# Antibody recognition of a YcfA-like protein

The target was a YcfA-like protein from Alphaproteobacteria, possibly a single domain of it. Its site spanned helices, strands and loops, mixing many charged side chains with a few nonpolar ones. The binder was an antibody Fv. All structures and outcomes here were computed by a prediction model, and none was measured experimentally.

Target sequence: MCALRTIRLIDRMRKNPQSDWKIDDVITVCREHGLQCQPPRGGGSHYKVAHDRIREIVTIPYKRPIKPVYIRKLVKLVDAVEGR

Starting Fv: VH: DVQLQESGPSLVKPSQTLSLTCSVTGDSITSGHWSWIRKFPGNRLEYMGYVLYRGRAYYNPSLKSRISITRDTSKNQYYLDLNSVTTEDTATYYCANALLDYWGQGTLVTVSA VL: DIVLTQSPATLSVTPGNSVSLSCRASQSVDSWLHWYQQKSHESPRLLIKFASTLESGIPSRFSGSGSGTDFTLSINSVETEDFGMYFCQQSHRGGRTFGGGTKLEIK

The two are predicted to dock like this:
Amino acid sequence: MCALRTIRLIDRMRKNPQSDWKIDDVITVCREHGLQCQPPRGGGSHYKVAHDRIREIVTIPYKRPIKPVYIRKLVKLVDAVEGR
Amino acid sequence: DVQLQESGPSLVKPSQTLSLTCSVTGDSITSGHWSWIRKFPGNRLEYMGYVLYRGRAYYNPSLKSRISITRDTSKNQYYLDLNSVTTEDTATYYCANALLDYWGQGTLVTVSA
Amino acid sequence: DIVLTQSPATLSVTPGNSVSLSCRASQSVDSWLHWYQQKSHESPRLLIKFASTLESGIPSRFSGSGSGTDFTLSINSVETEDFGMYFCQQSHRGGRTFGGGTKLEIK
């Protein structure tokens, strides 16, 4: 049986960071790639996204649409973690 | 619901390779990253390592020369290989997802002559 | 490596009383500290994530506090089902590490 290749959410983000991305998409990417995704505390507006083997921490506002600069930062972090 | 199940031998001789399988149902292993943890006699837990979406693995430095974590996406399984075992490797071995909110039941592996 | 030191190693409590369990990190782990319960013959169960966020389905008598190096798990009005092992785990740096555990047992 042939394995079917699926297009990952991160690959779609890499190709088109200017799409209408929402915070749920970021949370899904974090789950898929083992990133830690801490919601904002006490009325804050930014999620913290990190990985225990990468020094950089990315802060991402949850307001939709998430601006492309934050999507590109998320993609860079995922690529570093996956060794791409 | 995601379910994880460990399988493999319950007894391994010193100097051999300990090989375990984690079978995942309810989700594709390509949708996350997957861990091995062990619990020693005396209730100490050790995070052994994990394998990522594209197959890259990260290992506990204390195990790095002996450990390999791999996956087979067609079988929806991932694996632990621990080389050159000693009696100090006797433990209950768990597979778990990367967020450690889903765990297998654990499998006791005894290393004994 | 970040070492997590849990104290006390064993805590004896009468059901109905409240307890606090300590986890101290050898260097800052920010808020990236999580708490697990493991009862006899069971797999660990996530209780608290990110120091203070209660996992869905966990009773509200459990709470967590702290940041940096000093963390506390509190159990208000301990119930008989709460006895077992409690572990802290950090995910901030140097891999992912567990504390040595605290055994909560009936007095």
């Amino acid at each position: 049986m042939c394995a079917l290749r699926t297009i990952r959410l991160i690959d779609r983000m890499r190709k088109n960071p200017q799409s209408d991305w929402k915070i749920d998409d970021v949370i899904t990417v974090c789950r898929e790639h083992g990133l830690q995704c801490q919601p904002p505390r006490g009325g804050g507006s930014h999620y913290k996204v990190a990985h225990d083997r990468i020094r950089e921490i990315v802060t991402i506002p949850y307001k939709r649409p998430i601006k492309p600069v934050y999507i590109r930062k998320l993609v860079k972090l995922v690529d570093a973690v996956e060794g791409r | 619901d995601v379910q994880l199940q460990e399988s493999g031998p319950s007894l391994v001789k010193p100097s051999q390779t300990l090989s375990l399988t984690c079978s995942v149902t309810g989700d594709s292993i390509t949708s996350g990253h997957w861990s091995w943890i062990r619990k020693f006699p005396g209730n100490r837990l050790e995070y052994m390592g994990y394998v990522l979406y594209r197959g890259r693995a990260y290992y506990n430095p204390s195990l790095k020369s002996r450990i390999s974590i791999t996956r087979d996406t067609s079988k929806n399984q991932y694996y632990l290989d621990l080389n050159s075992v000693t009696t100090e490797d006797t433990a209950t071995y768990y597979c778990a997802n990367a967020l450690l909110d889903y765990w297998g039941q654990g499998t006791l592996v005894t290393v004994s002559a | 490596d970040i070492v997590l030191t849990q104290s006390p190693a064993t805590l004896s409590v009468t059901p109905g009383n409240s307890v606090s369990l300590s986890c101290r990190a050898s260097q800052s782990v920010d808020s990236w500290l999580h708490w697990y319960q493991q009862k006899s013959h069971e797999s660990p169960r996530l209780l608290i994530k990110f120091a203070s966020t209660l996992e869905s389905g966990i009773p509200s008598r459990f709470s967590g506090s702290g940041s940096g190096t000093d963390f506390t798990l509190s159990i208000n009005s301990v119930e008989t089902e709460d006895f077992g092992m409690y572990f802290c785990q950090q995910s901030h740096r140097g891999g992912r590490t567990f504390g040595g555990g605290t055994k909560l047992e009936i007095k």

The prefixes H: and L: mark the antibody's heavy and light chains, and unprefixed residues belong to the target. Numbering is sequential along each chain. Initially, CDR-H2 lay against H51 to R53 and A80 to G83, while the light chain covered the strand residues Q36 to Q38, K48 and A50. Each variant was built on and compared with the template, the best design up to that point.

(1) H:L99N/L:S31Q ranked level with the template, which was kept. In CDR-L1, the longer glutamine hydrogen-bonded to Q38 and R41, which serine had only grazed. In CDR-H3, asparagine remained at the edge of the interface near R31, much like leucine. The added polar contacts brought no net gain, perhaps because they merely replaced bonds to water.

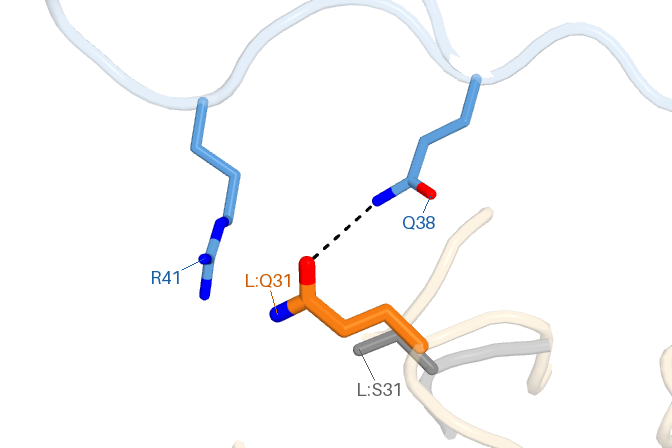
L:S31Q beside Q38 and R41, with the old side chain in gray, the new one in orange and target residues in blue. Here and below, any dashes link polar atoms that lie close in one sampled model; the description keeps to bonds found in a majority of the models.

(2) L:S91T was predicted to stabilize the complex and became the template. Threonine kept the backbone and side-chain hydrogen bonds that this CDR-L3 serine had made with Q36. Nearby, L:W32 gained contact with Q38 and L:G94 formed a backbone bond with D52, although H:Y50 and H:Y53 lost some packing. The extra methyl group may have steadied the loop while preserving its hydroxyl.

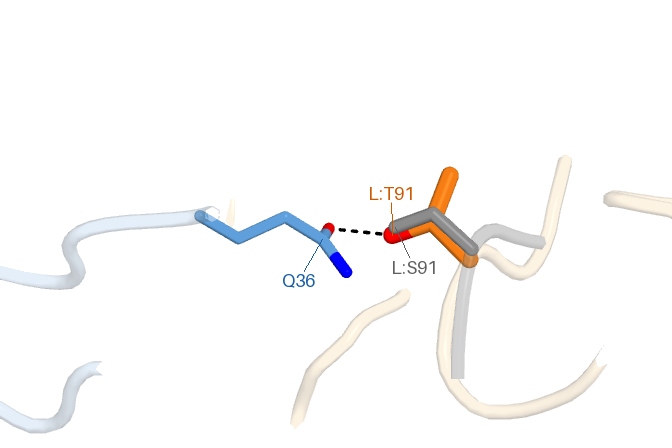
L:S91T beside Q36.

(3) H:D101E/L:T53I scored above the template and replaced it. Neither original residue had held a steady contact with the target. Glutamate, one methylene longer than aspartate, reached from CDR-H3 to form a salt bridge with R31, and isoleucine in CDR-L2 settled against the nonpolar ring of P39. Both suited their partners chemically, but their contributions were not separated.

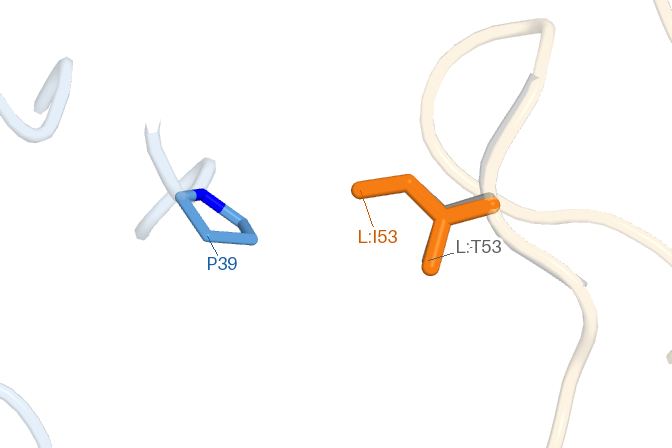
L:T53I beside P39.

(4) H:Y58F left the ranking essentially unchanged and was not adopted. Removing the hydroxyl of this CDR-H2 tyrosine cost a hydrogen bond to the V81 backbone, while the ring still rested against H51, R53 and V81. The hydroxyl therefore appeared dispensable.

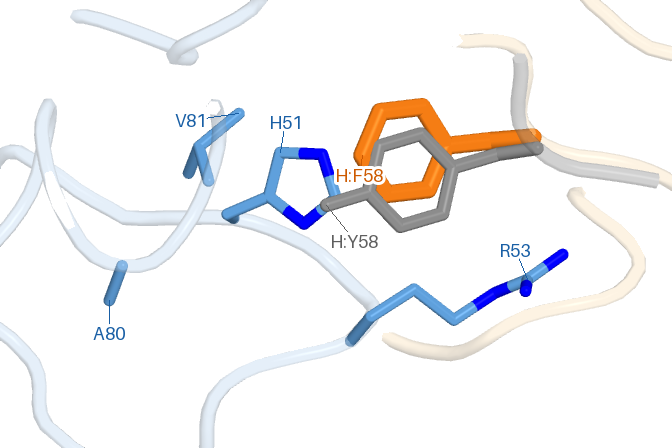
H:Y58F among H51, R53, A80 and V81.

(5) H:R54L/H:Y58H ranked lower, and the template stood. Leucine removed a positive charge near R84 but found no stable partner in CDR-H2's part of the site. Histidine hydrogen-bonded to R53 and stayed against it, yet gave up tyrosine's contacts with H51 and V81. The smaller, more polar ring may have covered this patch poorly, though the leucine could also have contributed.

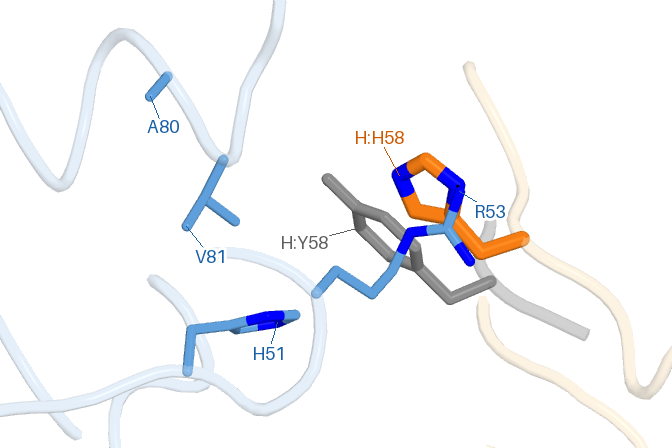
H:Y58H among H51, R53, A80 and V81.

(6) H:Y53N/L:R96E was predicted to bind far worse and was discarded. The CDR-H2 tyrosine had lain along R8 and hydrogen-bonded to it, whereas asparagine bonded to the E32 backbone instead. H:T30 also lost its bond to R8. In CDR-L3, glutamate turned a salt bridge with D52 into a meeting of negative charges. Repulsion was a plausible cause, alongside the lost hold on R8.

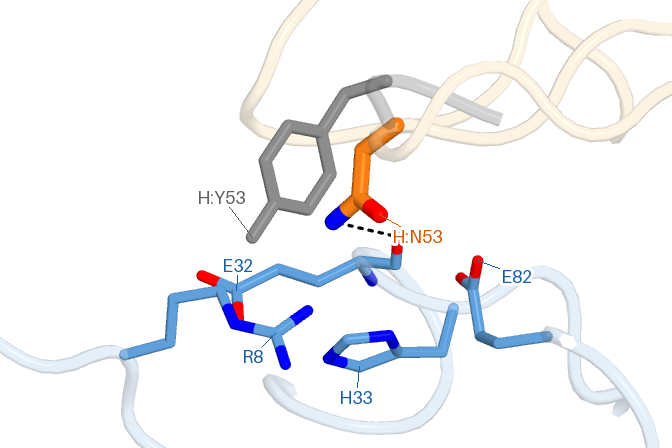
H:Y53N with R8, E32, H33 and E82.

(7) H:R56H/L:F50I scored far below the template and was dropped. The long CDR-H2 arginine had lain across V81 and E82 and donated hydrogen bonds to the A80 and V81 backbone, while histidine made no lasting contact. In CDR-L2, phenylalanine had covered C37, Q38 and P39, with a backbone bond to R41, but isoleucine retained only Q38. Either loss could have accounted for the result.

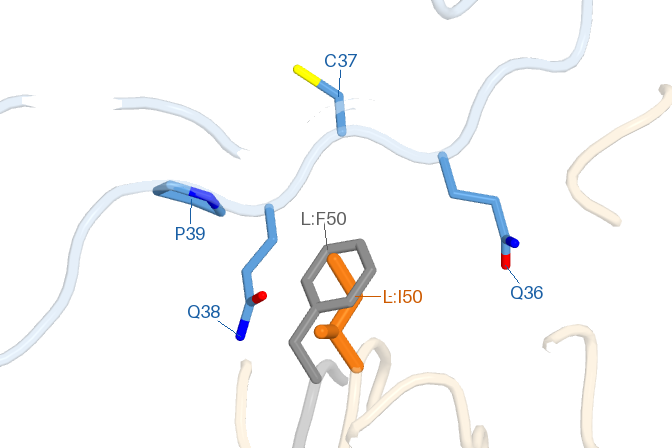
L:F50I beside Q36, C37, Q38 and P39.

(8) H:D27W/H:R56N was predicted to destabilize the complex, so neither mutation was kept. Tryptophan in CDR-H1 leaned against R31, which aspartate had scarcely reached. Asparagine bonded to the E82 backbone but lacked arginine's packing and its bonds to A80 and V81. This again suggested that H:56 needed arginine's reach, although the bulky tryptophan could have played a part.

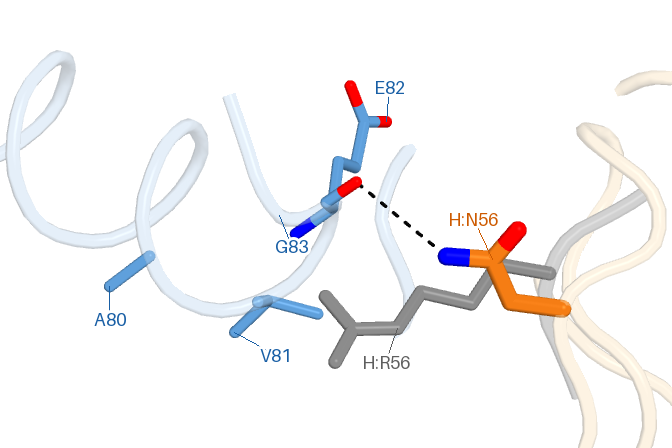
H:R56N near A80, V81, E82 and G83.

(9) L:S31Y/L:R96G ranked worse and was set aside. Tyrosine exchanged serine's hydrogen bond to R41 for packing against the same residue. Glycine abolished the salt bridge to D52, and the backbone bond to D52 passed from L:G94 to L:G95. No repulsive charge was introduced this time, so simply losing the arginine may have been costly, with the tyrosine's share unresolved.

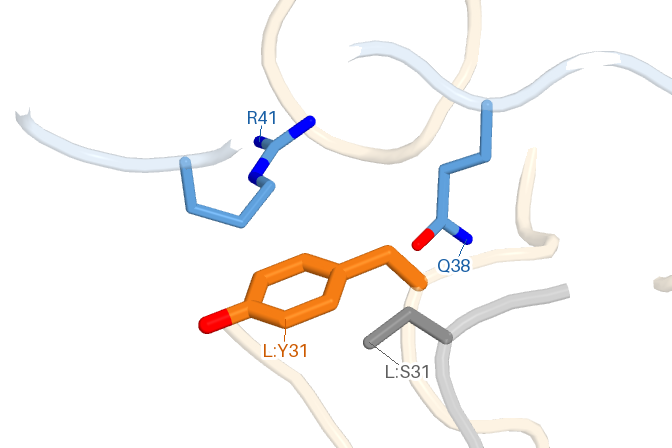
L:S31Y beside Q38 and R41.

(10) H:T30R/L:I53T/L:R93S ranked far lower, leaving the template in place. Arginine in CDR-H1 lost the backbone bond that threonine had made to R8, and H:R54 now lay near that like charge. Restoring threonine at L:53 gave up most of the contact with P39. In CDR-L3, serine only brushed D52, where arginine had loosely bordered H51, D52, I54 and R55. The penalty could not be assigned to any one mutation.

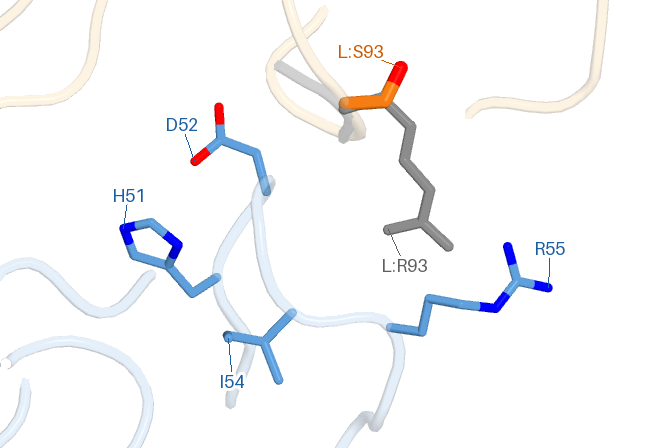
L:R93S near H51, D52, I54 and R55.

(11) L:W32H on its own was predicted to bind far worse and was rejected. The CDR-L1 tryptophan had spread over Q36, Q38, K48 and A50. With histidine, the antibody adopted a different pose, in which the new residue touched R53 and bonded to its backbone. The broad indole ring probably anchored the light chain on the strands in a way the smaller imidazole could not.

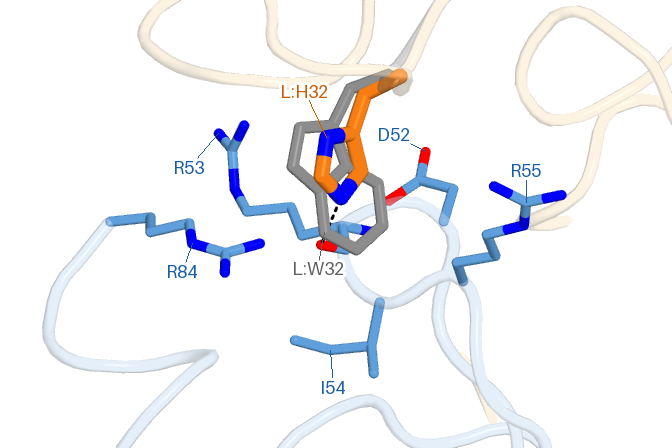
L:W32H with D52, R53, I54, R55 and R84, the old binder laid onto the new pose.

(12) H:G32Q scored about the same as the template, which was retained. Glutamine gave CDR-H1 a side chain to lay against R31, where glycine had only skirted R31 and E32, while H:L52 lost contact with target H33. There was apparently room here, but no net benefit from filling it.

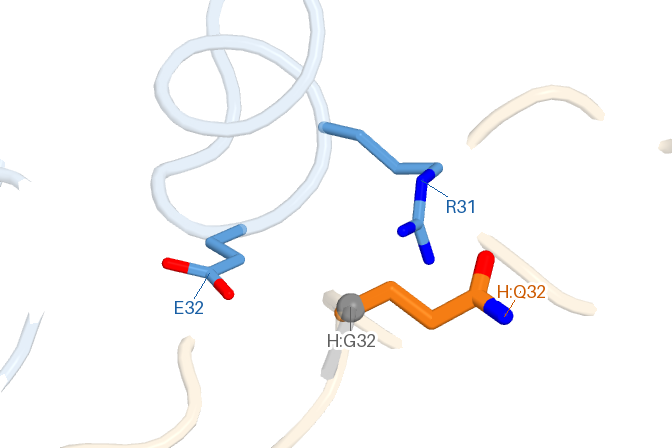
H:G32Q beside R31 and E32.

(13) H:H33A/H:Y58F/L:G95P was predicted to bind better and became the template. Alanine in CDR-H1 gave up histidine's packing and hydrogen bonds to the backbone of R31 and G34. Phenylalanine kept the ring contacts at H:58, and proline in CDR-L3 had no steady partner, where glycine had been marginally near D52 and R53. H:Y50 gained a hydrogen bond to D52, but the contacts did not readily explain the improvement. Since H:Y58F alone had been neutral, a stiffer CDR-L3 or reduced crowding at H:33 may have helped.

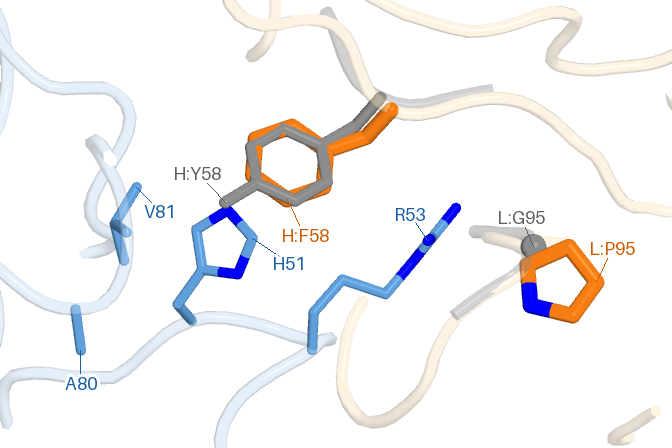
H:Y58F and L:G95P with H51, R53, A80 and V81.

(14) H:S31E/H:F58E/H:Y59D scored below the template and was not carried forward. In CDR-H1, glutamate replaced a marginal serine and placed a negative charge near E32. In CDR-H2, glutamate formed a salt bridge with R53 but abandoned H51 and V81, while aspartate lost the backbone bond H:Y59 had made to R53. H:R56 also lost part of its grip. The new ion pair apparently could not offset these changes.

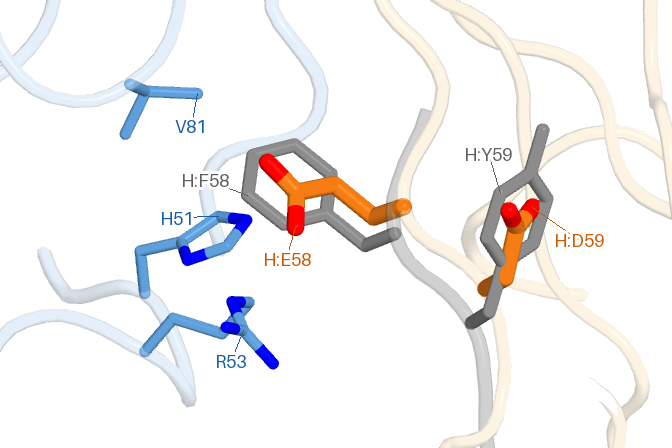
H:F58E and H:Y59D with H51, R53 and V81.

(15) L:D30K ranked no higher or lower to speak of, and the template was kept. The charge reversal in CDR-L1 removed a salt bridge with K48 and left lysine only glancing I57. That bridge seemed to contribute little, as is common for ion pairs exposed to water.

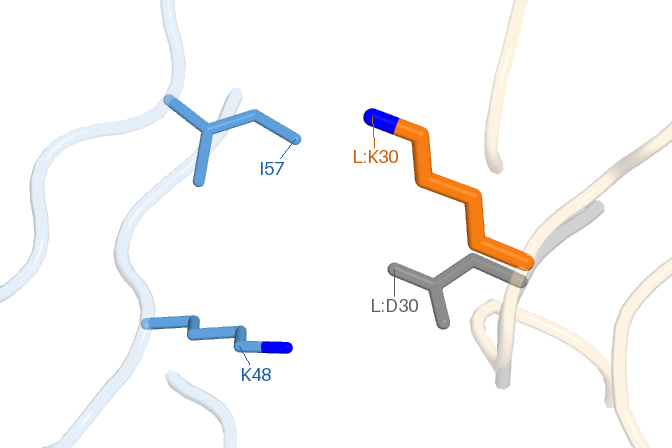
L:D30K near K48 and I57.

(16) L:S31P scored on a par with the template and was not adopted. Proline rested against Q38 in place of serine's hydrogen bond, and L:D30 lost its salt bridge to K48. Together with variants 1 and 15, this suggested a tolerant stretch of CDR-L1 directly beside the sensitive L:W32.

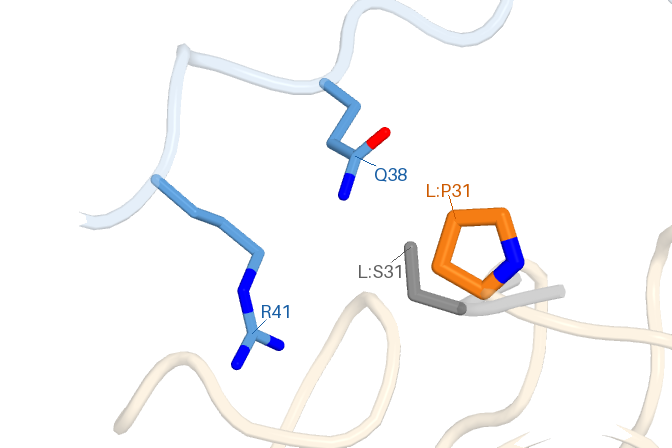
L:S31P beside Q38 and R41.

The best design overall was variant 13, which carried H:H33A/H:Y58F/H:D101E and L:T53I/L:S91T/L:G95P. It ranked far better than the starting Fv, and its interface was predicted with confidence.

Final Fv: VH: DVQLQESGPSLVKPSQTLSLTCSVTGDSITSGAWSWIRKFPGNRLEYMGYVLYRGRAFYNPSLKSRISITRDTSKNQYYLDLNSVTTEDTATYYCANALLEYWGQGTLVTVSA VL: DIVLTQSPATLSVTPGNSVSLSCRASQSVDSWLHWYQQKSHESPRLLIKFASILESGIPSRFSGSGSGTDFTLSINSVETEDFGMYFCQQTHRGPRTFGGGTKLEIK

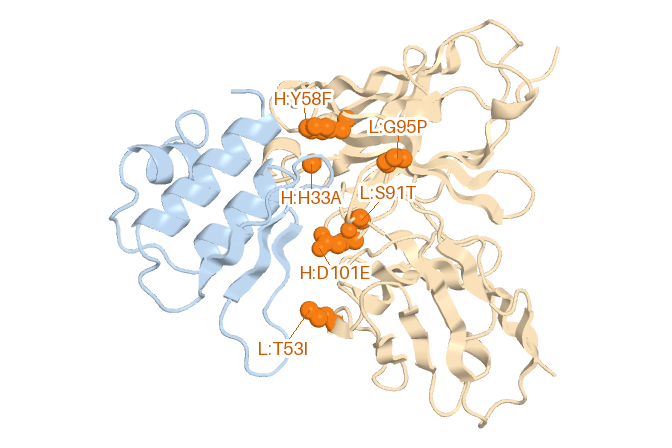
The final complex, with the target in pale blue, the binder in pale orange and side chains that differ from the start as orange spheres.

The predictions favored broad aromatic cover of the target's strands. The clearest case was tryptophan at L:32, over Q36, Q38, K48 and A50, and threonine at L:91 was preferred to serine against Q36. Evidence from combined mutations supported phenylalanine at L:50 along C37 to P39, nonpolar isoleucine at L:53 beside P39, and a six-membered aromatic ring at H:58 across H51, R53 and V81.

Around these, the favored designs placed long charged side chains at complementary groups: L:R96 at D52, H:E101 at R31, and H:R56 at the backbone of A80 and V81. They also kept H:T30 and H:Y53 at R8, and accommodated a small residue at H:33 with proline at L:95. None of these was isolated by a single mutation.

Extra contacts from L:31 or H:32, the hydroxyl at H:58 and the salt bridge to K48 made little predicted difference. The changes to avoid were shrinking the aromatic anchors, shortening H:R56 or L:R96, and placing acids next to D52 or E32.